An arginine on one helix of mycothiol acetyltransferase meets a salt bridge and a hydrophobic side chain from the same small binder. The enzyme is our target, and the binder is a helical design of 79 residues. All structures here are computed, and every effect on binding is a judgment drawn from a predicted interface, with nothing measured.

The target sequence: MTFHDRMTPMELALTDGSTCVVREAVASDLESIVALLADDQLGATRESVENMDGYRTAFEDISSDPRNVLVVVVHGDEVVGTLQSTVIPGLARGGALRAQIEAVRVAATWRSRGLGGALIEWAIEEATRRGCALVQLTSDSRRVDAHRFYTRLGFTASHVGFKKAIGTTH

The starting binder: MDEKTAKRMIIMLGDPDASDADVIAAIRSMDSEEAGRIVFERLQEARDGNRGNPEIVAGIDALLDALVERFPELRKERR

That arginine is the target's R152, and its partners are the binder's D20 and L63. Each mutant is made from the working design, the best so far, and compared with it.

In the binder's first helix, I11 rests against the target's L14, T15, G114, G117 and A118. Assume I11Y is introduced. Is binding predicted to drop? No, it is predicted to rise, and I11Y enters the working design. The tyrosine keeps G114 and A118 and reaches E121, while the binder's L13 settles against R152. A flat ring probably suits this surface, where glycine and alanine leave room.

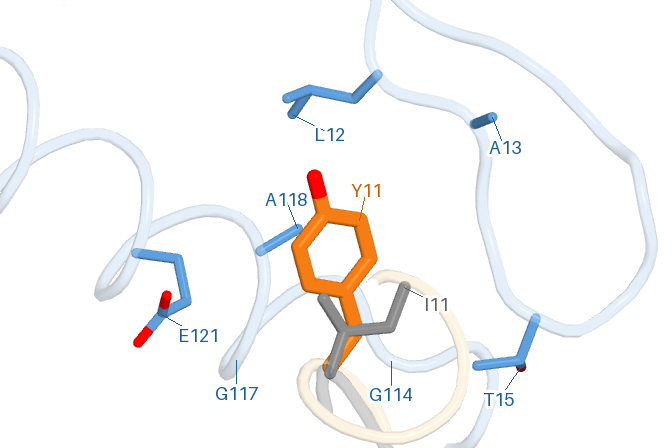
I11Y near the target's G114, A118 and E121, with the old side chain gray, the new one orange and target residues blue. The close-ups each come from a single predicted structure, whose polar contacts are dashed; the discussion ignores those that don't recur across predictions.

The binder's G14, in the same helix, makes a backbone hydrogen bond with the target's G117, and D20, in the second helix, forms salt bridges with R148 and R152. Would G14Y with D20P make a better binder? Probably not; the prediction is far worse, with no reliable bound arrangement. Tyrosine may crowd the close backbone approach, and proline removes a charge and can distort a helix. Either could be responsible.

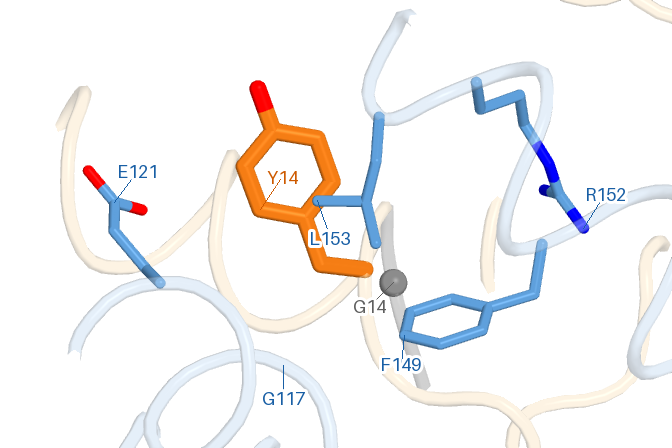
G14Y beside the target's G117, E121 and F149.

On the binder's third helix, R42 pairs with the target's E121 and hydrogen-bonds to the backbone of L153, while L43 grazes R152. Is R42Y with L43F expected to increase affinity? No; a large decrease is expected, and the binder finds no convincing placement. Losing the salt bridge is a plausible cause, though the added bulk at 43 could also matter.

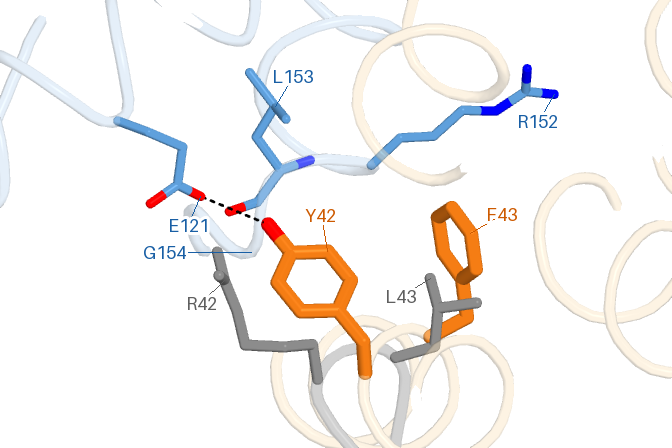
R42Y and L43F near the target's E121, R152 and L153.

The binder's Y11 lies on G114, A118 and E121, and A46, in the third helix, touches R152. Suppose we introduce Y11H and A46F. Is binding predicted to drop? Yes, it is. Histidine trades G114 for G117, and phenylalanine reaches the target's G154 as well as R152. Despite some gains elsewhere, the binder's I10 leaves E121, P16 leaves F149, and G14 loses its hydrogen bond. The first helix seems to be reseated, but neither replacement can be singled out.

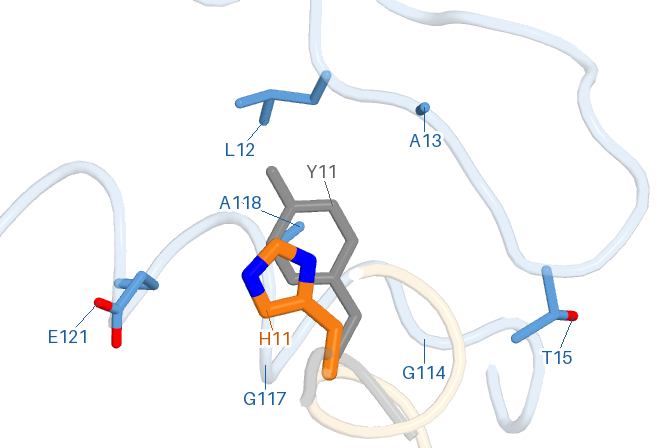
Y11H among the target's G114, G117, A118 and E121.

R8, in the binder's first helix, only brushes the target's A13, L14, T15 and G17. Would R8S improve the binder? Probably not; predicted binding looks unchanged, so R8 stays. Serine hydrogen-bonds to the backbone of A13 and touches T15. The long arginine apparently contributes little that a small polar residue cannot supply.

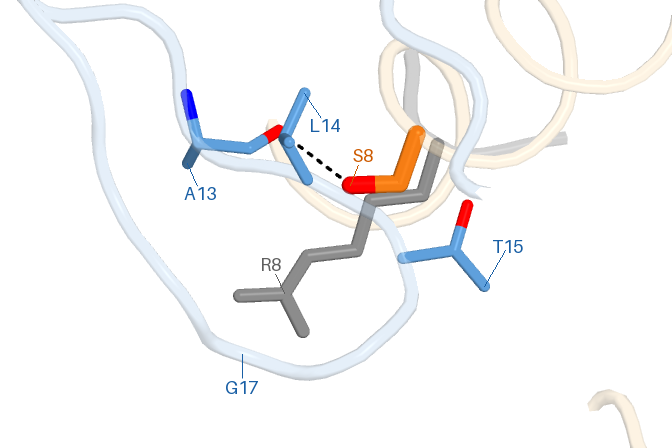
R8S next to the target's A13, L14 and T15.

Return to the binder's Y11, spread over G114, A118 and E121. Is Y11L expected to raise affinity? No; a steep fall is expected, with no dependable model of the complex. Leucine lacks the broad ring, but so does the starting isoleucine, which does dock. Shape may matter more than greasiness, although the contacts leave the size of this loss unexplained.

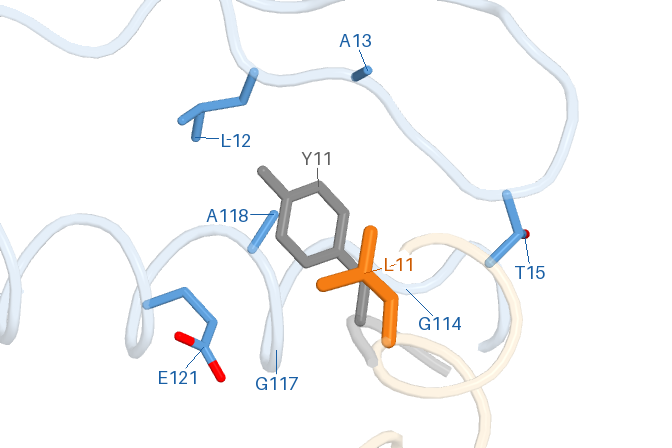
Y11L facing the target's G114, A118 and E121.

Assume R42M replaces the binder arginine that holds E121 and the backbone of L153. Is binding predicted to weaken? Yes, a drop is predicted. Methionine loses both interactions and only skims R152. It is long and flexible but uncharged, which suggests that this position needs arginine's polar tip.

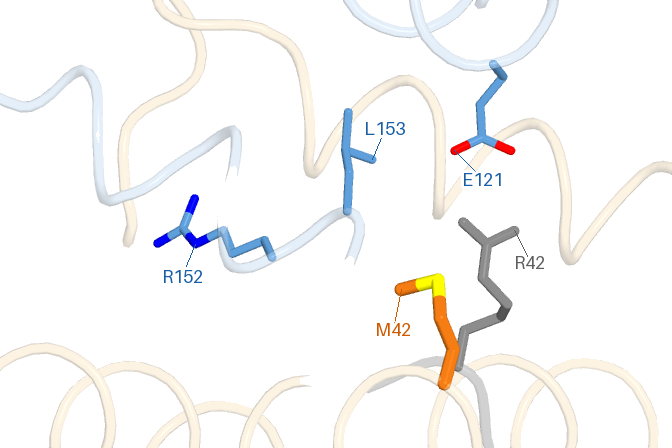
R42M near the target's E121, R152 and L153.

The binder's G49, in the third helix, hydrogen-bonds through its backbone to the target's T156. Would G49V make the binder better? Probably, yes: the prediction improves, and G49V is carried forward. Valine nestles against G154 and T156, and the binder's N50 also touches T156, while losing its bond to the backbone of A157. A compact hydrophobic side chain likely covers surface that glycine leaves bare.

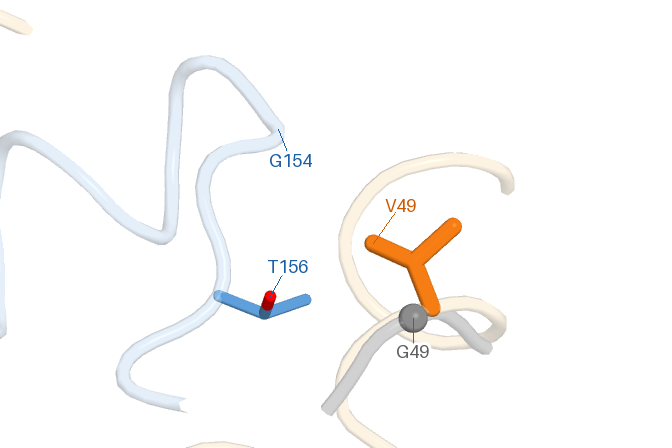
G49V beside the target's G154 and T156.

L13, in the binder's first helix, leans on R152. Is L13E expected to increase affinity? No; a large decrease is expected, and no trustworthy complex emerges. Glutamate looks like a natural partner for arginine, but the binder's D20 already fills that role. Leucine may instead supply a nonpolar surface for the arginine to lie against.

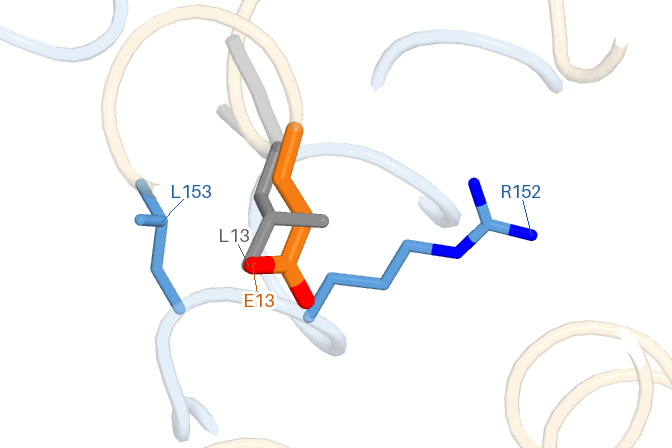
L13E by the target's R152 and L153.

Now suppose L13Q puts an uncharged amide in place of that leucine against R152. Is binding predicted to drop? Yes, sharply, again without a credible pose. Charge alone therefore seems not to explain the glutamate result; polarity itself appears unwelcome here.

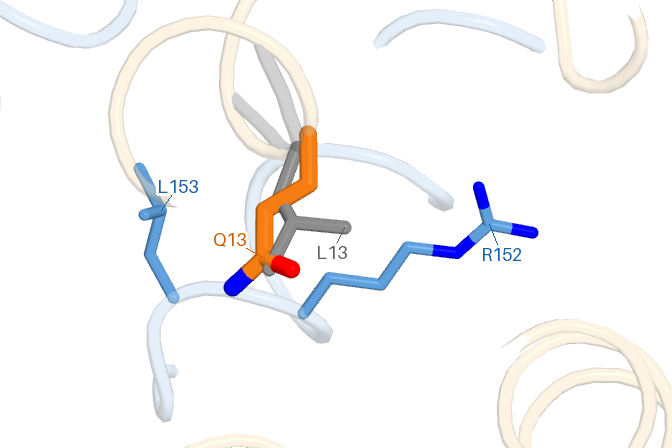
L13Q by the target's R152 and L153.

In the loop after the binder's first helix, D15 touches the target's S112 and G114 and hydrogen-bonds to the backbone of R113 and G114. Would D15E be an improvement? Probably not; it is predicted to be far worse. Glutamate keeps the packing and the bond to G114, but bonds to S112 in place of R113. The extra carbon probably spoils a precise fit between the carboxylate and this target loop.

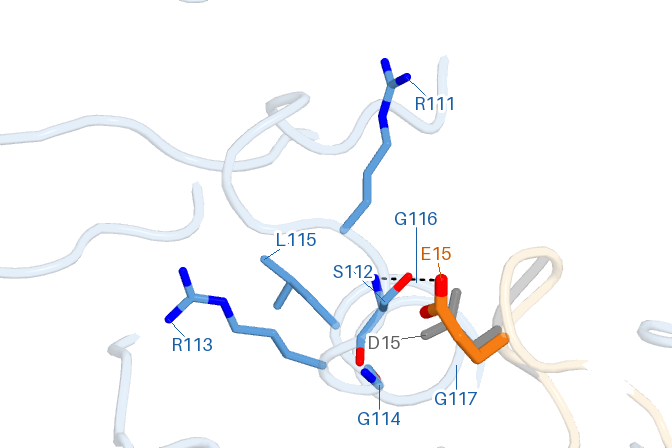
D15E along the target's S112, R113 and G114.

The binder's R42 still forms its salt bridge with E121. Is R42I expected to strengthen binding? No; a large loss is expected. Like methionine, isoleucine gives up the bridge and makes only glancing contact with R152. Both results point to the charge, and the shorter, branched shape may cost something more.

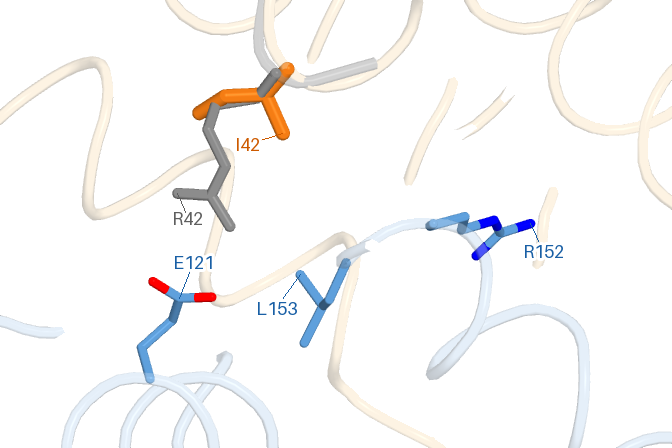
R42I near the target's E121, R152 and L153.

Assume L13I swaps the binder's leucine on R152 for its isomer. Is binding predicted to fall? Yes, it is. Isoleucine still touches R152, but the neighboring G14 loses its backbone bond to the target's G117. Hydrophobicity seems to preserve the pose, while branching close to the backbone may nudge the helix.

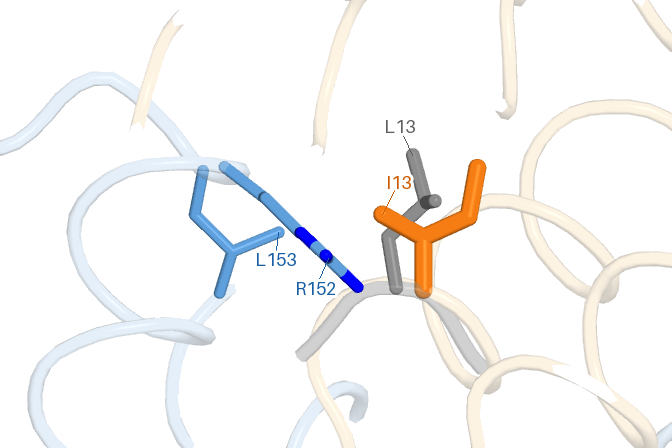
L13I by the target's R152 and L153.

In the binder's first helix, R8 now touches the target's L14, and M9 has no lasting target contact. Would R8S with M9T make a better binder? Probably, yes; predicted binding rises, and both join the working design. Serine rests on L14 and T15, and threonine just brushes T15. The binder's Y11 gains the target's L12, and M12 gains R113. Smaller side chains may let the helix settle closer. R8S alone is neutral in an earlier design and M9T is never tried alone, so the credit stays with the pair.

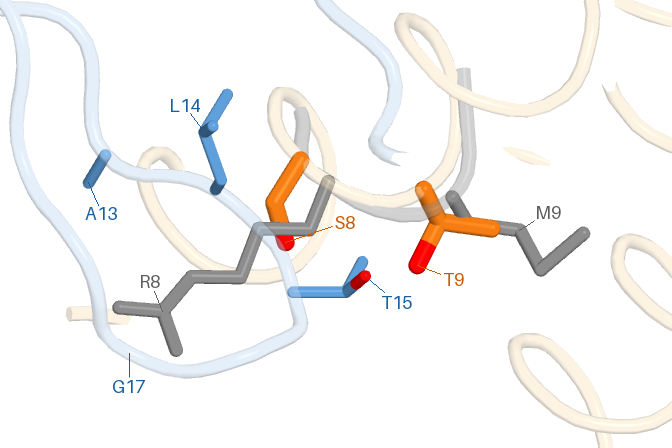
R8S and M9T near the target's A13, L14 and T15.

L63, in the binder's fourth helix, presses on R152. Is L63Y expected to increase affinity? No; a decrease is expected. Tyrosine keeps the contact and adds a hydrogen bond to R152, but the binder's Y11 loses the target's L12. The larger ring may shift the binder enough to outweigh the new bond.

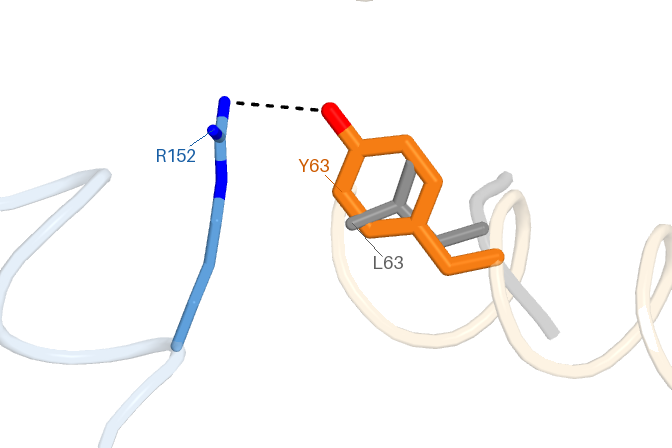
L63Y against the target's R152.

The binder's loop residue P16 sits on F149, while N50, in the third helix, touches T151 and hydrogen-bonds to the backbone of F155. Assume P16N and N50I are introduced. Is binding predicted to drop? Yes, and by a lot. Both positions keep their packing partners, but the F155 bond disappears, and the binder's V49 and L63 come off the target. A looser loop or the missing amide could be to blame.

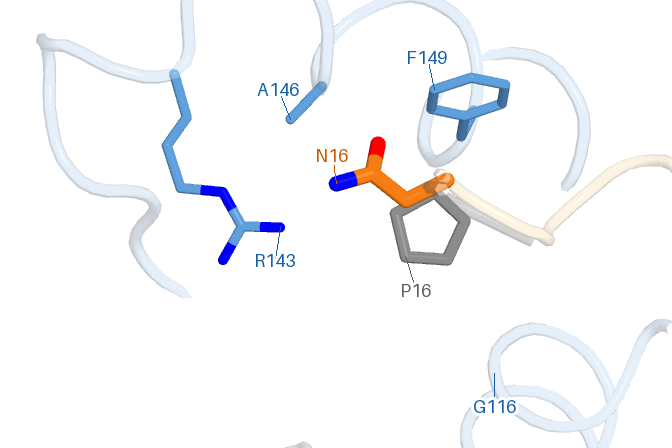
P16N near the target's G116, A146 and F149.

I56, in the binder's fourth helix, contacts R148 and T151. Would I56V improve the binder? Probably not; the prediction looks about the same, and I56 stays. Valine keeps T151 and lets go of R148, a contact that evidently adds little.

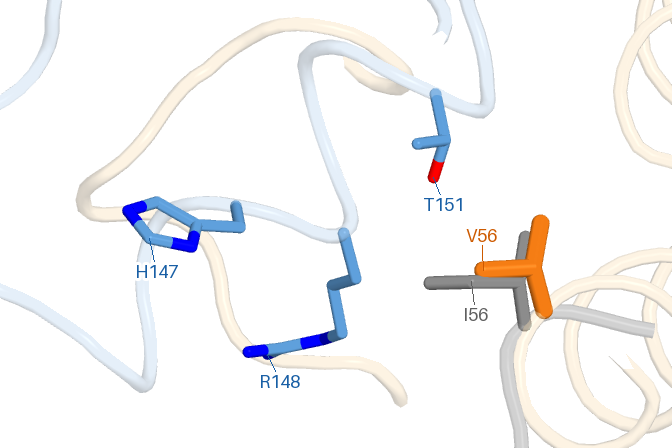
I56V near the target's R148 and T151.

Is I56D, which puts an acid in place of that isoleucine on R148 and T151, expected to increase affinity? No; essentially no change is expected, so it is not kept. Aspartate touches T151 and hydrogen-bonds to the target's H147. The polar contact may offset the lost packing, or the position may simply matter little.

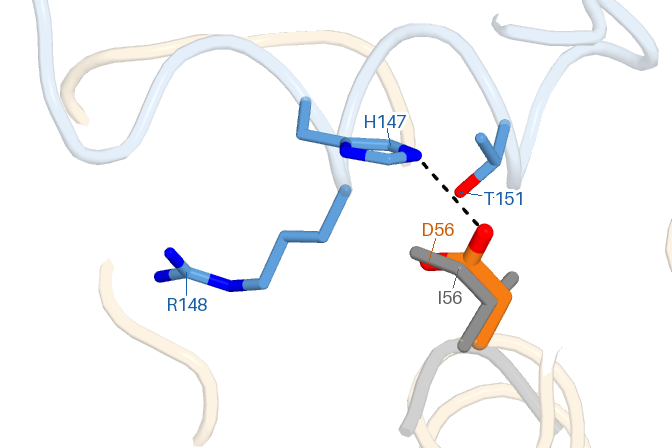
I56D near the target's H147, R148 and T151.

The best design overall carries R8S, M9T, I11Y and G49V. It is predicted to bind far better than the start, with a confidently modelled interface.

Its sequence: MDEKTAKSTIYMLGDPDASDADVIAAIRSMDSEEAGRIVFERLQEARDVNRGNPEIVAGIDALLDALVERFPELRKERR

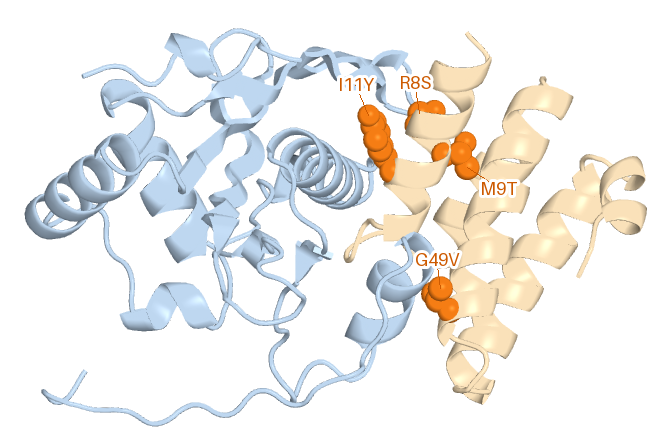
The final complex, with the target pale blue, the binder pale orange and the side chains that differ from the start as orange spheres.

For this target, the predictions favor tyrosine at binder position 11 over the target's G114 to E121, leucine at 13 against R152, aspartate at 15 on the R113 and G114 backbone, and arginine at 42 opposite E121. They also favor valine at 49 on G154 and T156, leucine over tyrosine at 63, and serine with threonine at 8 and 9. Position 56 appears tolerant. The binder's G14, P16, D20, L43, A46 and N50 seem worth keeping, though each is changed only as part of a pair. The predictions argue against polar residues at 13, hydrophobic ones at 42, and trusting look-alike swaps such as L13I or D15E.